User: The target is a bacterial DUF5329 domain-containing protein: MAPLFRAAFLWVLLTSPFPVAARHLAPVEEIEHLLVYIEQSGCAFIRNGREHSAAEARAHIEKKYSHVRDRVETAEEWIEYAAARSSLSGRPYRVLCNSAEMSSADWLRAELEKFRSE

The starting nanobody, numbered sequentially along its chain: QVQLQESGGGLVQPGGSLRLSCAASGRTDGPADIGWFRQAPGKGREFVASIEAIDGRKDYTDSVKGRFTISRDNAKNTMYLQMNNLKPEDTATYYCARHDYRDGLPASRRDFHWGQGTQVTVSS

The predicted pose of the binder on its target:
Amino acid sequence: MAPLFRAAFLWVLLTSPFPVAARHLAPVEEIEHLLVYIEQSGCAFIRNGREHSAAEARAHIEKKYSHVRDRVETAEEWIEYAAARSSLSGRPYRVLCNSAEMSSADWLRAELEKFRSE
Amino acid sequence: QVQLQESGGGLVQPGGSLRLSCAASGRTDGPADIGWFRQAPGKGREFVASIEAIDGRKDYTDSVKGRFTISRDNAKNTMYLQMNNLKPEDTATYYCARHDYRDGLPASRRDFHWGQGTQVTVSS
């Protein structure tokens, strides 16, 4: 009579507590990447029916962000609050690249996804 | 927190002019987008005009462009809406609105600070 070997599978519970401090470091890098992406795009930026250069768009978004920094925890929140639309009218900011026009928010979300997949 | 009070409404003939004022009191120090909305009886509240805090850029709904001018006096914490060449379709209750950037992203217009409204009636 052979004794049955019970392999005790020690289930190592991989718990990775997500430290809050790591979130702040990742959003800063992502936001900086998106600011560079805007400035180097060569695109025109449309806000409240008026066209702006890429440098003007970056400066406007940075200034808006400087007033709400302590309320923004993610790059998605940064896009939504600082780069997506006029707060009162709700008029979306637009980007025009090589005659293609789209919302600035969608354009930035696509780049954020690409940056994260690197 | 912040209180907004409109004034300057009234009855005016077509082609006439009015100047609305919105005085802000309480917490008025800080960057805020400011603007005007209007609501006609039985209709939703619609955007009229705004000033963006960051660069002073003004925006207007199409039906008032060239007739209405938004402005502000930061020393008095007051914004204005100069309404020229008024039409019967401009008849509405006019509300001032304020959104302080420190309050974060507004989820809806309910997150704005609103005045109580001032009536504008354009009629012969």

Advisor: Every structure and binding outcome here comes from prediction, and none has been measured.

User: The first round is G35L in the binder's CDR1, where Gly35 only grazes the target's Leu88. What happens?

Advisor: The design scores far below the start, which remains the running best. No reliable pose emerges, so there are no new contacts to read. Leucine may simply need more room than this position offers.

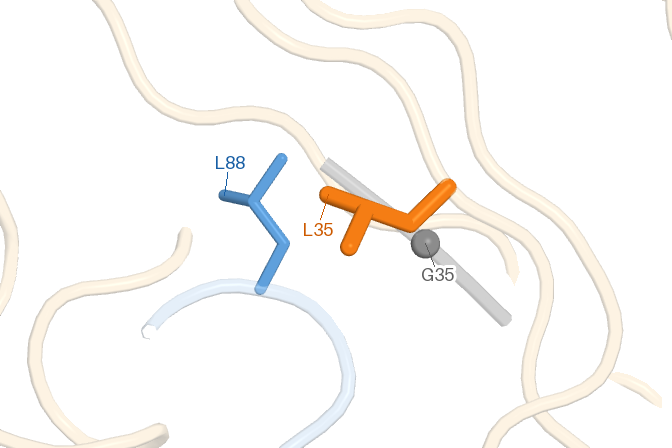
G35L beside Leu88, with the old side chain gray, the new one orange and the target's residues blue. These views use one predicted model apiece and draw its polar contacts as dashes; the text counts only contacts that most of the models share.

User: In CDR2, Arg57 lies against the target's Arg50, positive charge beside positive charge. What about R57K?

Advisor: The score is essentially unchanged, and the mutation is not kept. Lysine loses the packing but still holds a positive charge near Arg50, so any repulsion probably persists.

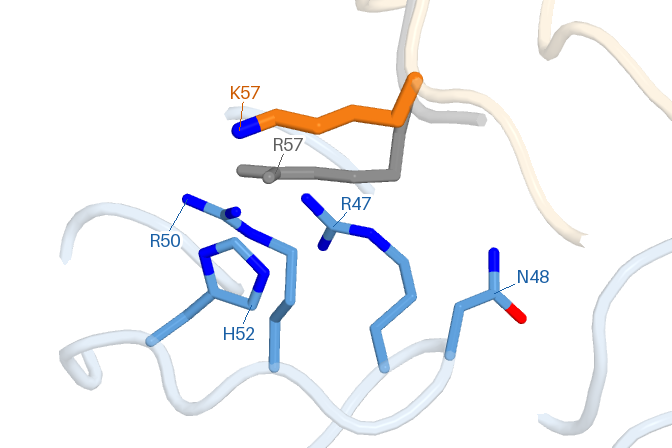
R57K with the target's Arg47, Asn48, Arg50 and His52.

User: And R57S, replacing that same arginine next to Arg50?

Advisor: It is predicted to bind better and becomes the running best. Ser57 hydrogen-bonds to the target's Asn48, and the pairing of like charges is gone. Since lysine made no difference, removing the charge is a likely part of the gain.

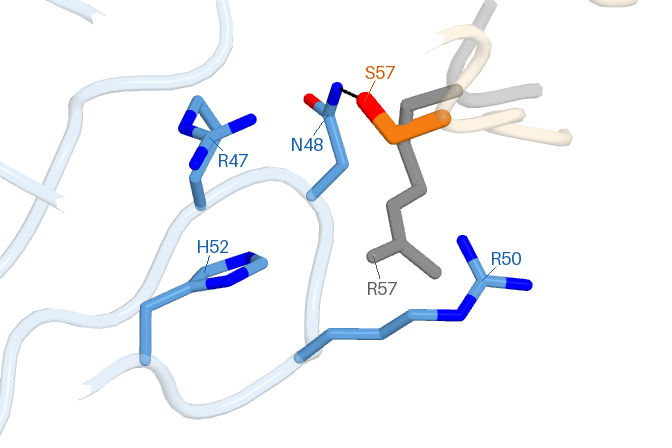
R57S with the target's Arg47, Asn48, Arg50 and His52.

User: Glu52 in CDR2 forms a salt bridge with the target's Arg47 and hydrogen bonds with His60, Ser86 and Tyr93. How does E52D fare?

Advisor: The modelled interface improves, so Asp52 joins Ser57 in the running best. Of those contacts, only the His60 bond survives. The binder also loses bonds from Ser57 to Asn48 and from Tyr101 to Tyr81. The contacts don't explain the gain, though a shorter acid might fit more comfortably.

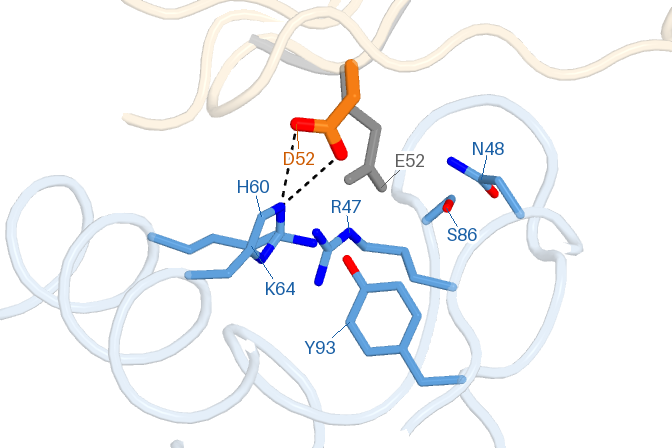
E52D with the target's Arg47, Asn48, His60, Lys64, Ser86 and Tyr93.

User: What does G35A do at the glycine that brushes the target's Leu88?

Advisor: It is far inferior by the score and is dropped. Ala35 does pack against Leu88, but an added contact need not be a favorable one. With leucine also faring badly, I infer that even a methyl group crowds this spot, or that the binder needs glycine's backbone freedom.

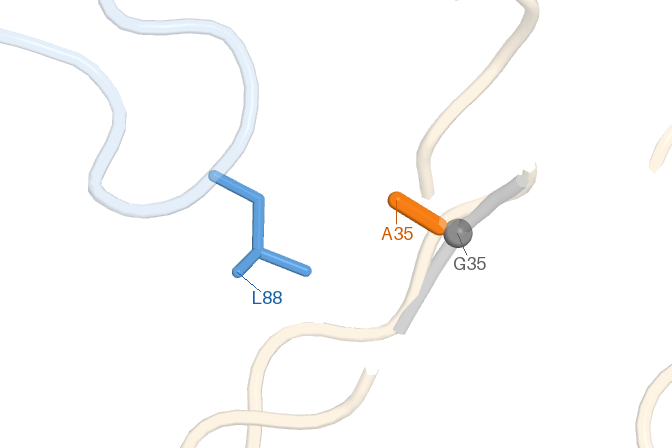
G35A beside the target's Leu88.

User: The binder's Asp52 hydrogen-bonds to the target's His60. What comes of D52G?

Advisor: Predicted binding is worse, so aspartate stays. Gly52 makes no consistent contact with the target, and Ser57 regaining its bond to Asn48 does not compensate. The benefit of shortening glutamate seems to depend on keeping a group that reaches His60.

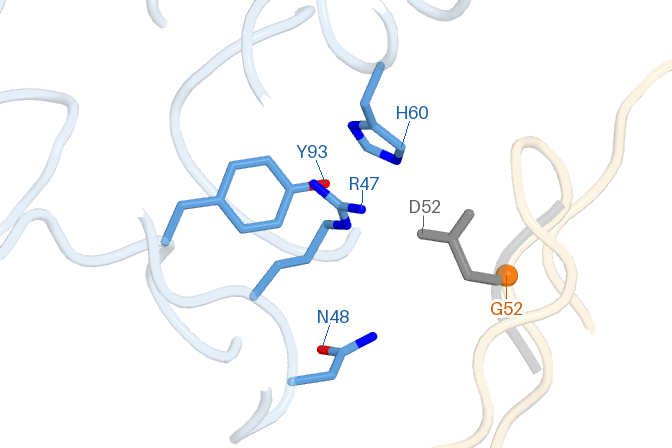
D52G with the target's Arg47, Asn48, His60 and Tyr93.

User: Next is I54T/K58Q in CDR2. Ile54 rests on the target's helix at His60, Lys63 and Lys64, while Lys58 hardly reaches Asn48.

Advisor: The pair scores below the running best, and neither is kept. Thr54 still packs on His60 and Lys63 and adds a backbone hydrogen bond to Lys63, but loses Lys64. Gln58 remains marginal, and the binder's Ser57 picks up a bond to Arg47. Reduced nonpolar coverage of the helix could be the cost, but the two mutations cannot be separated.

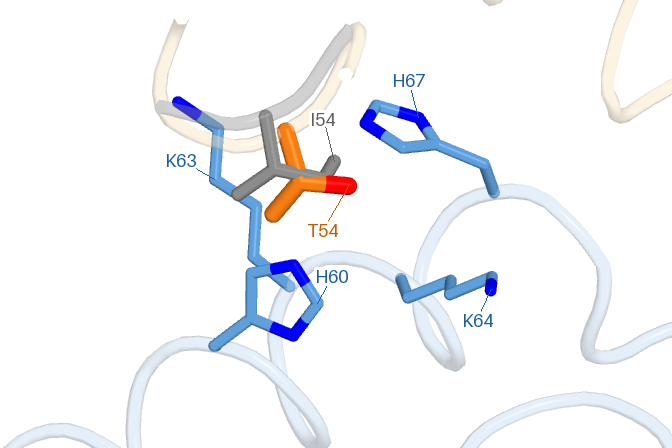
I54T with the target's His60, Lys63, Lys64 and His67.

User: In CDR3, Tyr101 sits against the target's Lys64 and His67. How does Y101W compare?

Advisor: It is inferior by the score, and tyrosine stays. Trp101 touches the same two residues, so the contacts offer no clear reason. The larger ring may fit less well without gaining a partner.

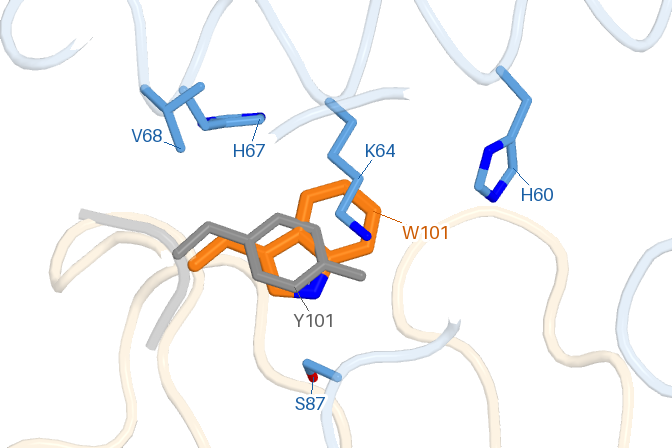
Y101W with the target's His60, Lys64, His67, Val68 and Ser87.

User: What about D52Y, at the aspartate bonded to the target's His60?

Advisor: The modelled interface deteriorates sharply, and the running best stands. Tyr52 gives up His60 to pack on Ser86 and Leu88 and hydrogen-bond with Ser89. Other binder residues shift too: Ile54 gains a backbone bond to Lys63, Leu105 replaces Tyr101 against Lys64, and Asp59 loses its packing on Arg91. The ring probably forces a rearrangement in a space better suited to a short acid.

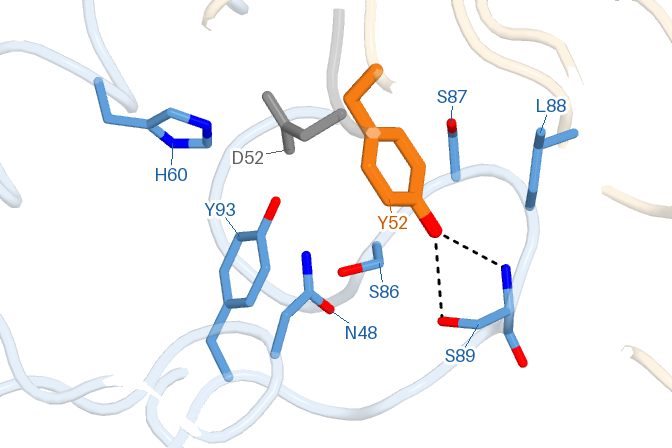
D52Y with the target's Asn48, His60, Ser86 through Ser89, and Tyr93.

User: Phe112 in CDR3 packs against the target's Leu88. What is the result of F112Y?

Advisor: The design is predicted to bind worse, so phenylalanine remains. Tyr112 keeps Leu88 and adds a hydrogen bond to the backbone of Ser87. Burying a hydroxyl means stripping away its water, which may cost more than that bond returns.

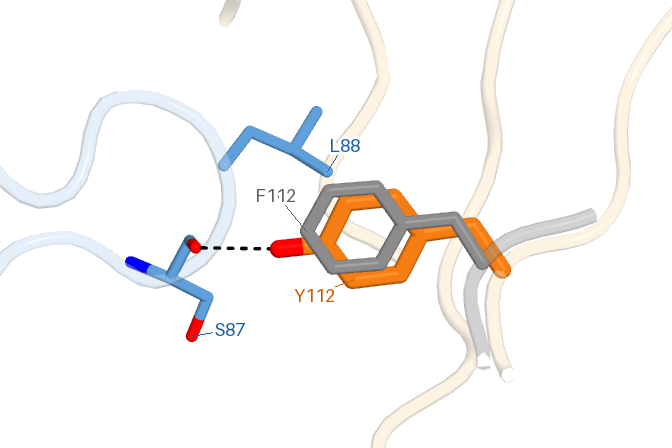
F112Y with the target's Ser87 and Leu88.

User: Now K58T/A107G. Lys58 only skims the target's Asn48, and Ala107 in CDR3 has no lasting contact.

Advisor: This pair is superior by the score, and both mutations enter the running best. Thr58 bonds to the target's Arg50 through backbone and side chain, while Gly107 forms a backbone-to-backbone hydrogen bond with Ser87. The binder's Asp33 and Tyr101 also settle against Ser87, although Asp59 loses its packing on Arg91 and framework Lys65 approaches that like charge. Threonine removes a positive charge near an arginine, and glycine may let CDR3 come closer. Either or both could account for the gain.

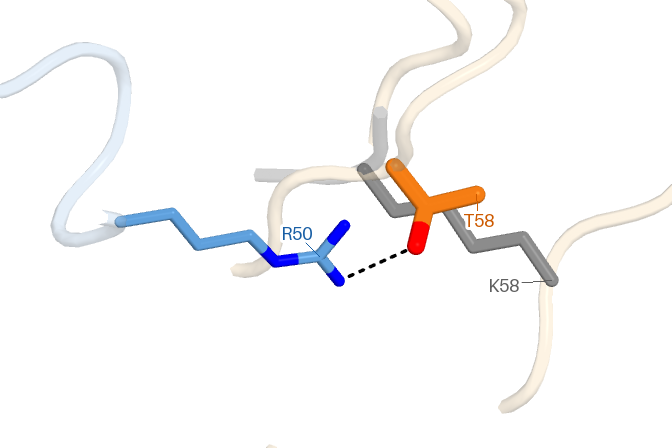
K58T beside the target's Arg50.

User: How about I54L, where the isoleucine covers the target's His60, Lys63 and Lys64?

Advisor: It scores about level with the running best, which keeps isoleucine. Leu54 covers the same three residues, though the binder's Tyr101 loses His67. A nonpolar side chain of this size appears to suffice, whichever way it branches.

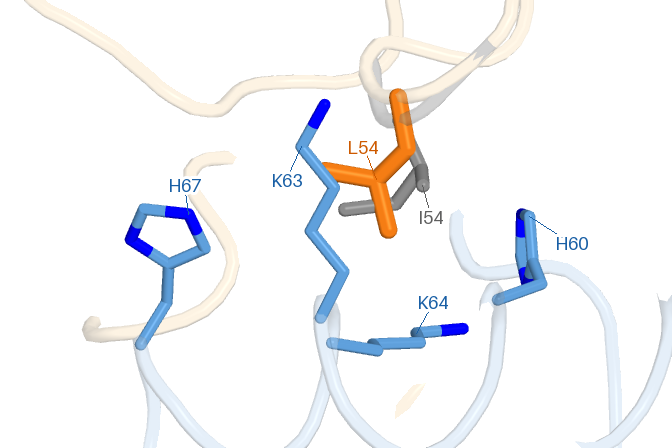
I54L with the target's His60, Lys63, Lys64 and His67.

User: Pro106 in CDR3 lies against the target's Tyr81, Arg85 and Ser87. What does P106I do?

Advisor: The modelled interface deteriorates, so proline stays. Ile106 keeps Tyr81 and Ser87 but loses Arg85. The binder's Tyr101 comes off Ser87 and Leu105 off Glu80, despite new hydrogen bonds from His99 to Ser87 and from Tyr101 to Arg71. Proline's rigid ring likely helps hold the loop in shape.

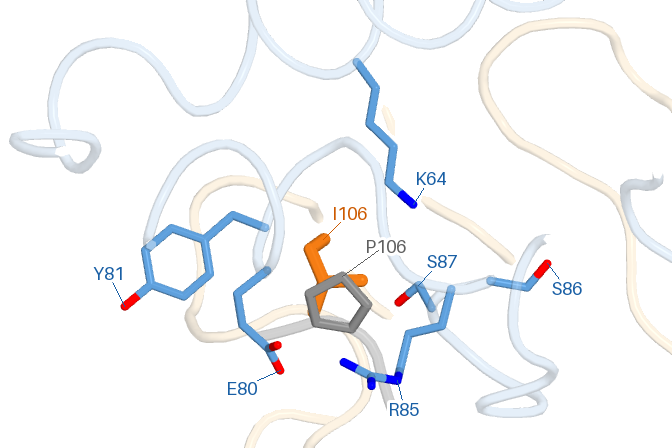
P106I with the target's Lys64, Glu80, Tyr81, Arg85, Ser86 and Ser87.

User: And G35A/R102S? Gly35 is just within reach of the target's Leu88, and the backbone of Arg102 in CDR3 bonds to Arg71.

Advisor: Together they score far below the running best and are discarded. Ala35 again presses on Leu88, and Ser102 scarcely meets Arg71. The binder's Leu105 gains Val68, but framework Phe37 loses Leu88, and Asp33 and Tyr101 lose Ser87. G35A alone caused a large drop earlier, so it may explain this one, leaving the effect of R102S uncertain.

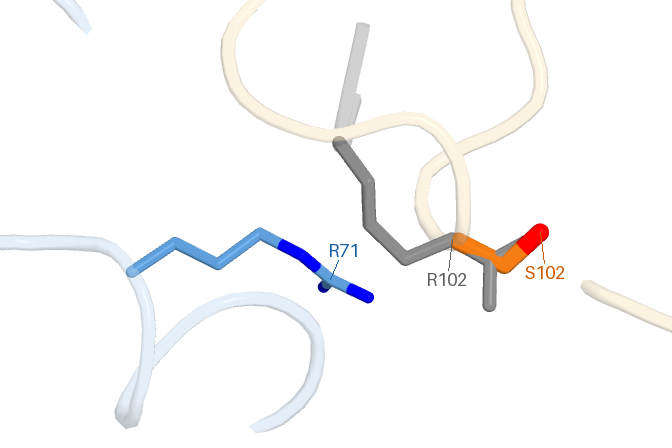
R102S beside the target's Arg71, with the old binder laid onto the new pose.

User: Gly104 in CDR3 makes only faint contact with the target's Arg71 and Tyr81. What follows from G104S?

Advisor: Binding is predicted to be worse, and glycine is retained. Ser104 packs on Tyr81, and the binder's His99 and Phe112 gain contacts with Ser87. As with P106I, however, Tyr101 leaves Ser87 and Leu105 leaves Glu80. That shared pattern suggests both mutations disturb the same loop conformation.

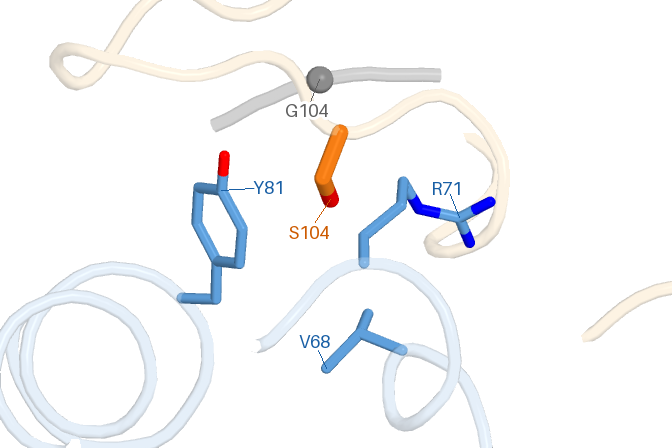
G104S with the target's Val68, Arg71 and Tyr81.

User: What happens with I54K, at the isoleucine lying on the target's His60, Lys63 and Lys64?

Advisor: It is predicted to bind far worse and is not carried forward. Lys54 touches the same residues, so the contacts alone don't account for it. Charge is the likely cause: isoleucine and leucine can rest on the hydrocarbon stems of the target's lysines, whereas another lysine brings a positive tip into their neighborhood.

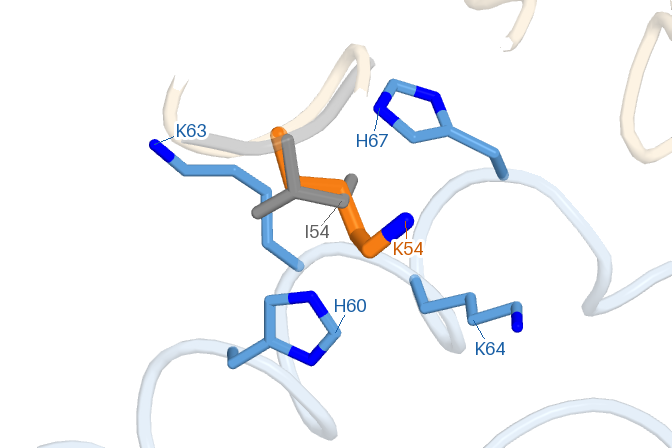
I54K with the target's His60, Lys63, Lys64 and His67.

User: Consider S50Y/D55E in CDR2. Ser50 touches the target's Leu88, and Asp55 forms a salt bridge with Arg47.

Advisor: The combination is far inferior by the score, and neither is kept. Tyr50 packs on Asn48 and Leu88 and bonds to Asn48 and Ser86, while the binder's His99 bonds to Ser87. Glu55 keeps the salt bridge and also bonds to His60, which Asp52 no longer does. Crowding by tyrosine or competition for His60 could be responsible, and this round cannot distinguish them.

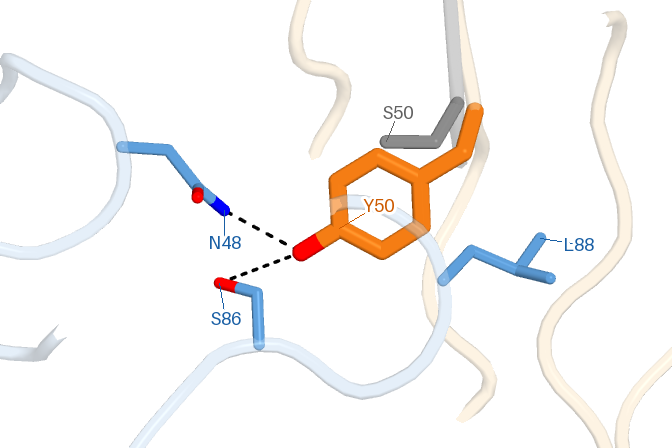
S50Y with the target's Asn48, Ser86 and Leu88.

User: Asp33 in CDR1 sits against the target's Ser87 and Leu88. How does D33V turn out?

Advisor: The modelled interface deteriorates greatly, so aspartate stays. Val33 keeps both contacts, but CDR2 shifts: Asp52 loses its His60 bond, Ile54 trades His60 and Lys64 for His67, and Asp59 bonds to Ser89. Aspartate may help position the neighboring loop, and its charge may suit this basic surface.

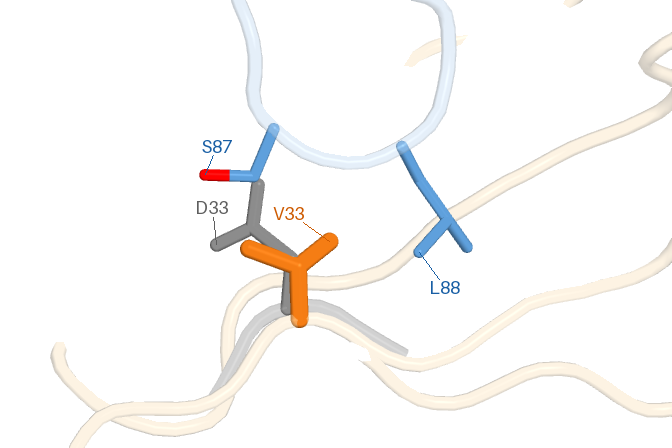
D33V with the target's Ser87 and Leu88.

User: Which design is best overall?

Advisor: The one carrying E52D/R57S/K58T/A107G, which scores far above the start and has a confidently predicted interface: QVQLQESGGGLVQPGGSLRLSCAASGRTDGPADIGWFRQAPGKGREFVASIDAIDGSTDYTDSVKGRFTISRDNAKNTMYLQMNNLKPEDTATYYCARHDYRDGLPGSRRDFHWGQGTQVTVSS

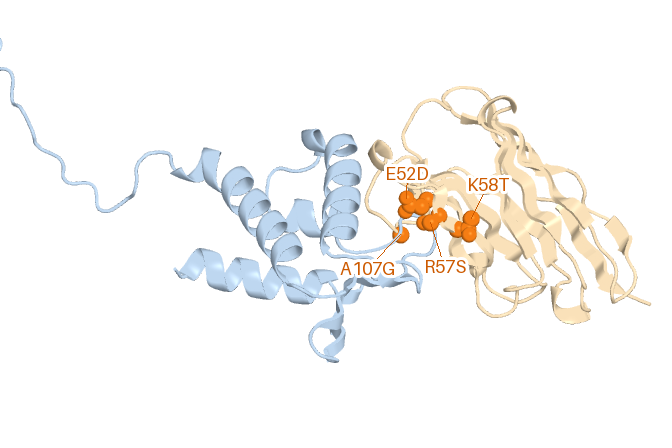
The whole final complex, with the target pale blue, the binder pale orange and the side chains that differ from the start as orange spheres.

User: What does this target want from a binder?

Advisor: The predictions favor a close fit around the target's Leu88, which the binder surrounds with Asp33, Phe37, Phe47, Ser50 and Phe112. Position 35 does best as glycine, 33 prefers aspartate to valine, and 112 prefers phenylalanine to tyrosine.

Along the target's helix, they favor a short acid at binder position 52 for His60, isoleucine or leucine at 54 for the lysine stems, and tyrosine over tryptophan at 101. Facing the target's Arg47, Arg50 and Arg91, the best design uses acidic or small polar residues: Asp55, Ser57, Thr58 and Asp59. Its CDR3 lies against Tyr81 and Ser87 with Gly104, Pro106 and Gly107, although the gain from Gly107 cannot be separated from that of Thr58.

The predictions argue against positive charge at 54 or 57, added bulk near Leu88, and changes that cost Asp52 its bond to His60. New contacts alone are a poor guide, since several designs gain hydrogen bonds and still score lower.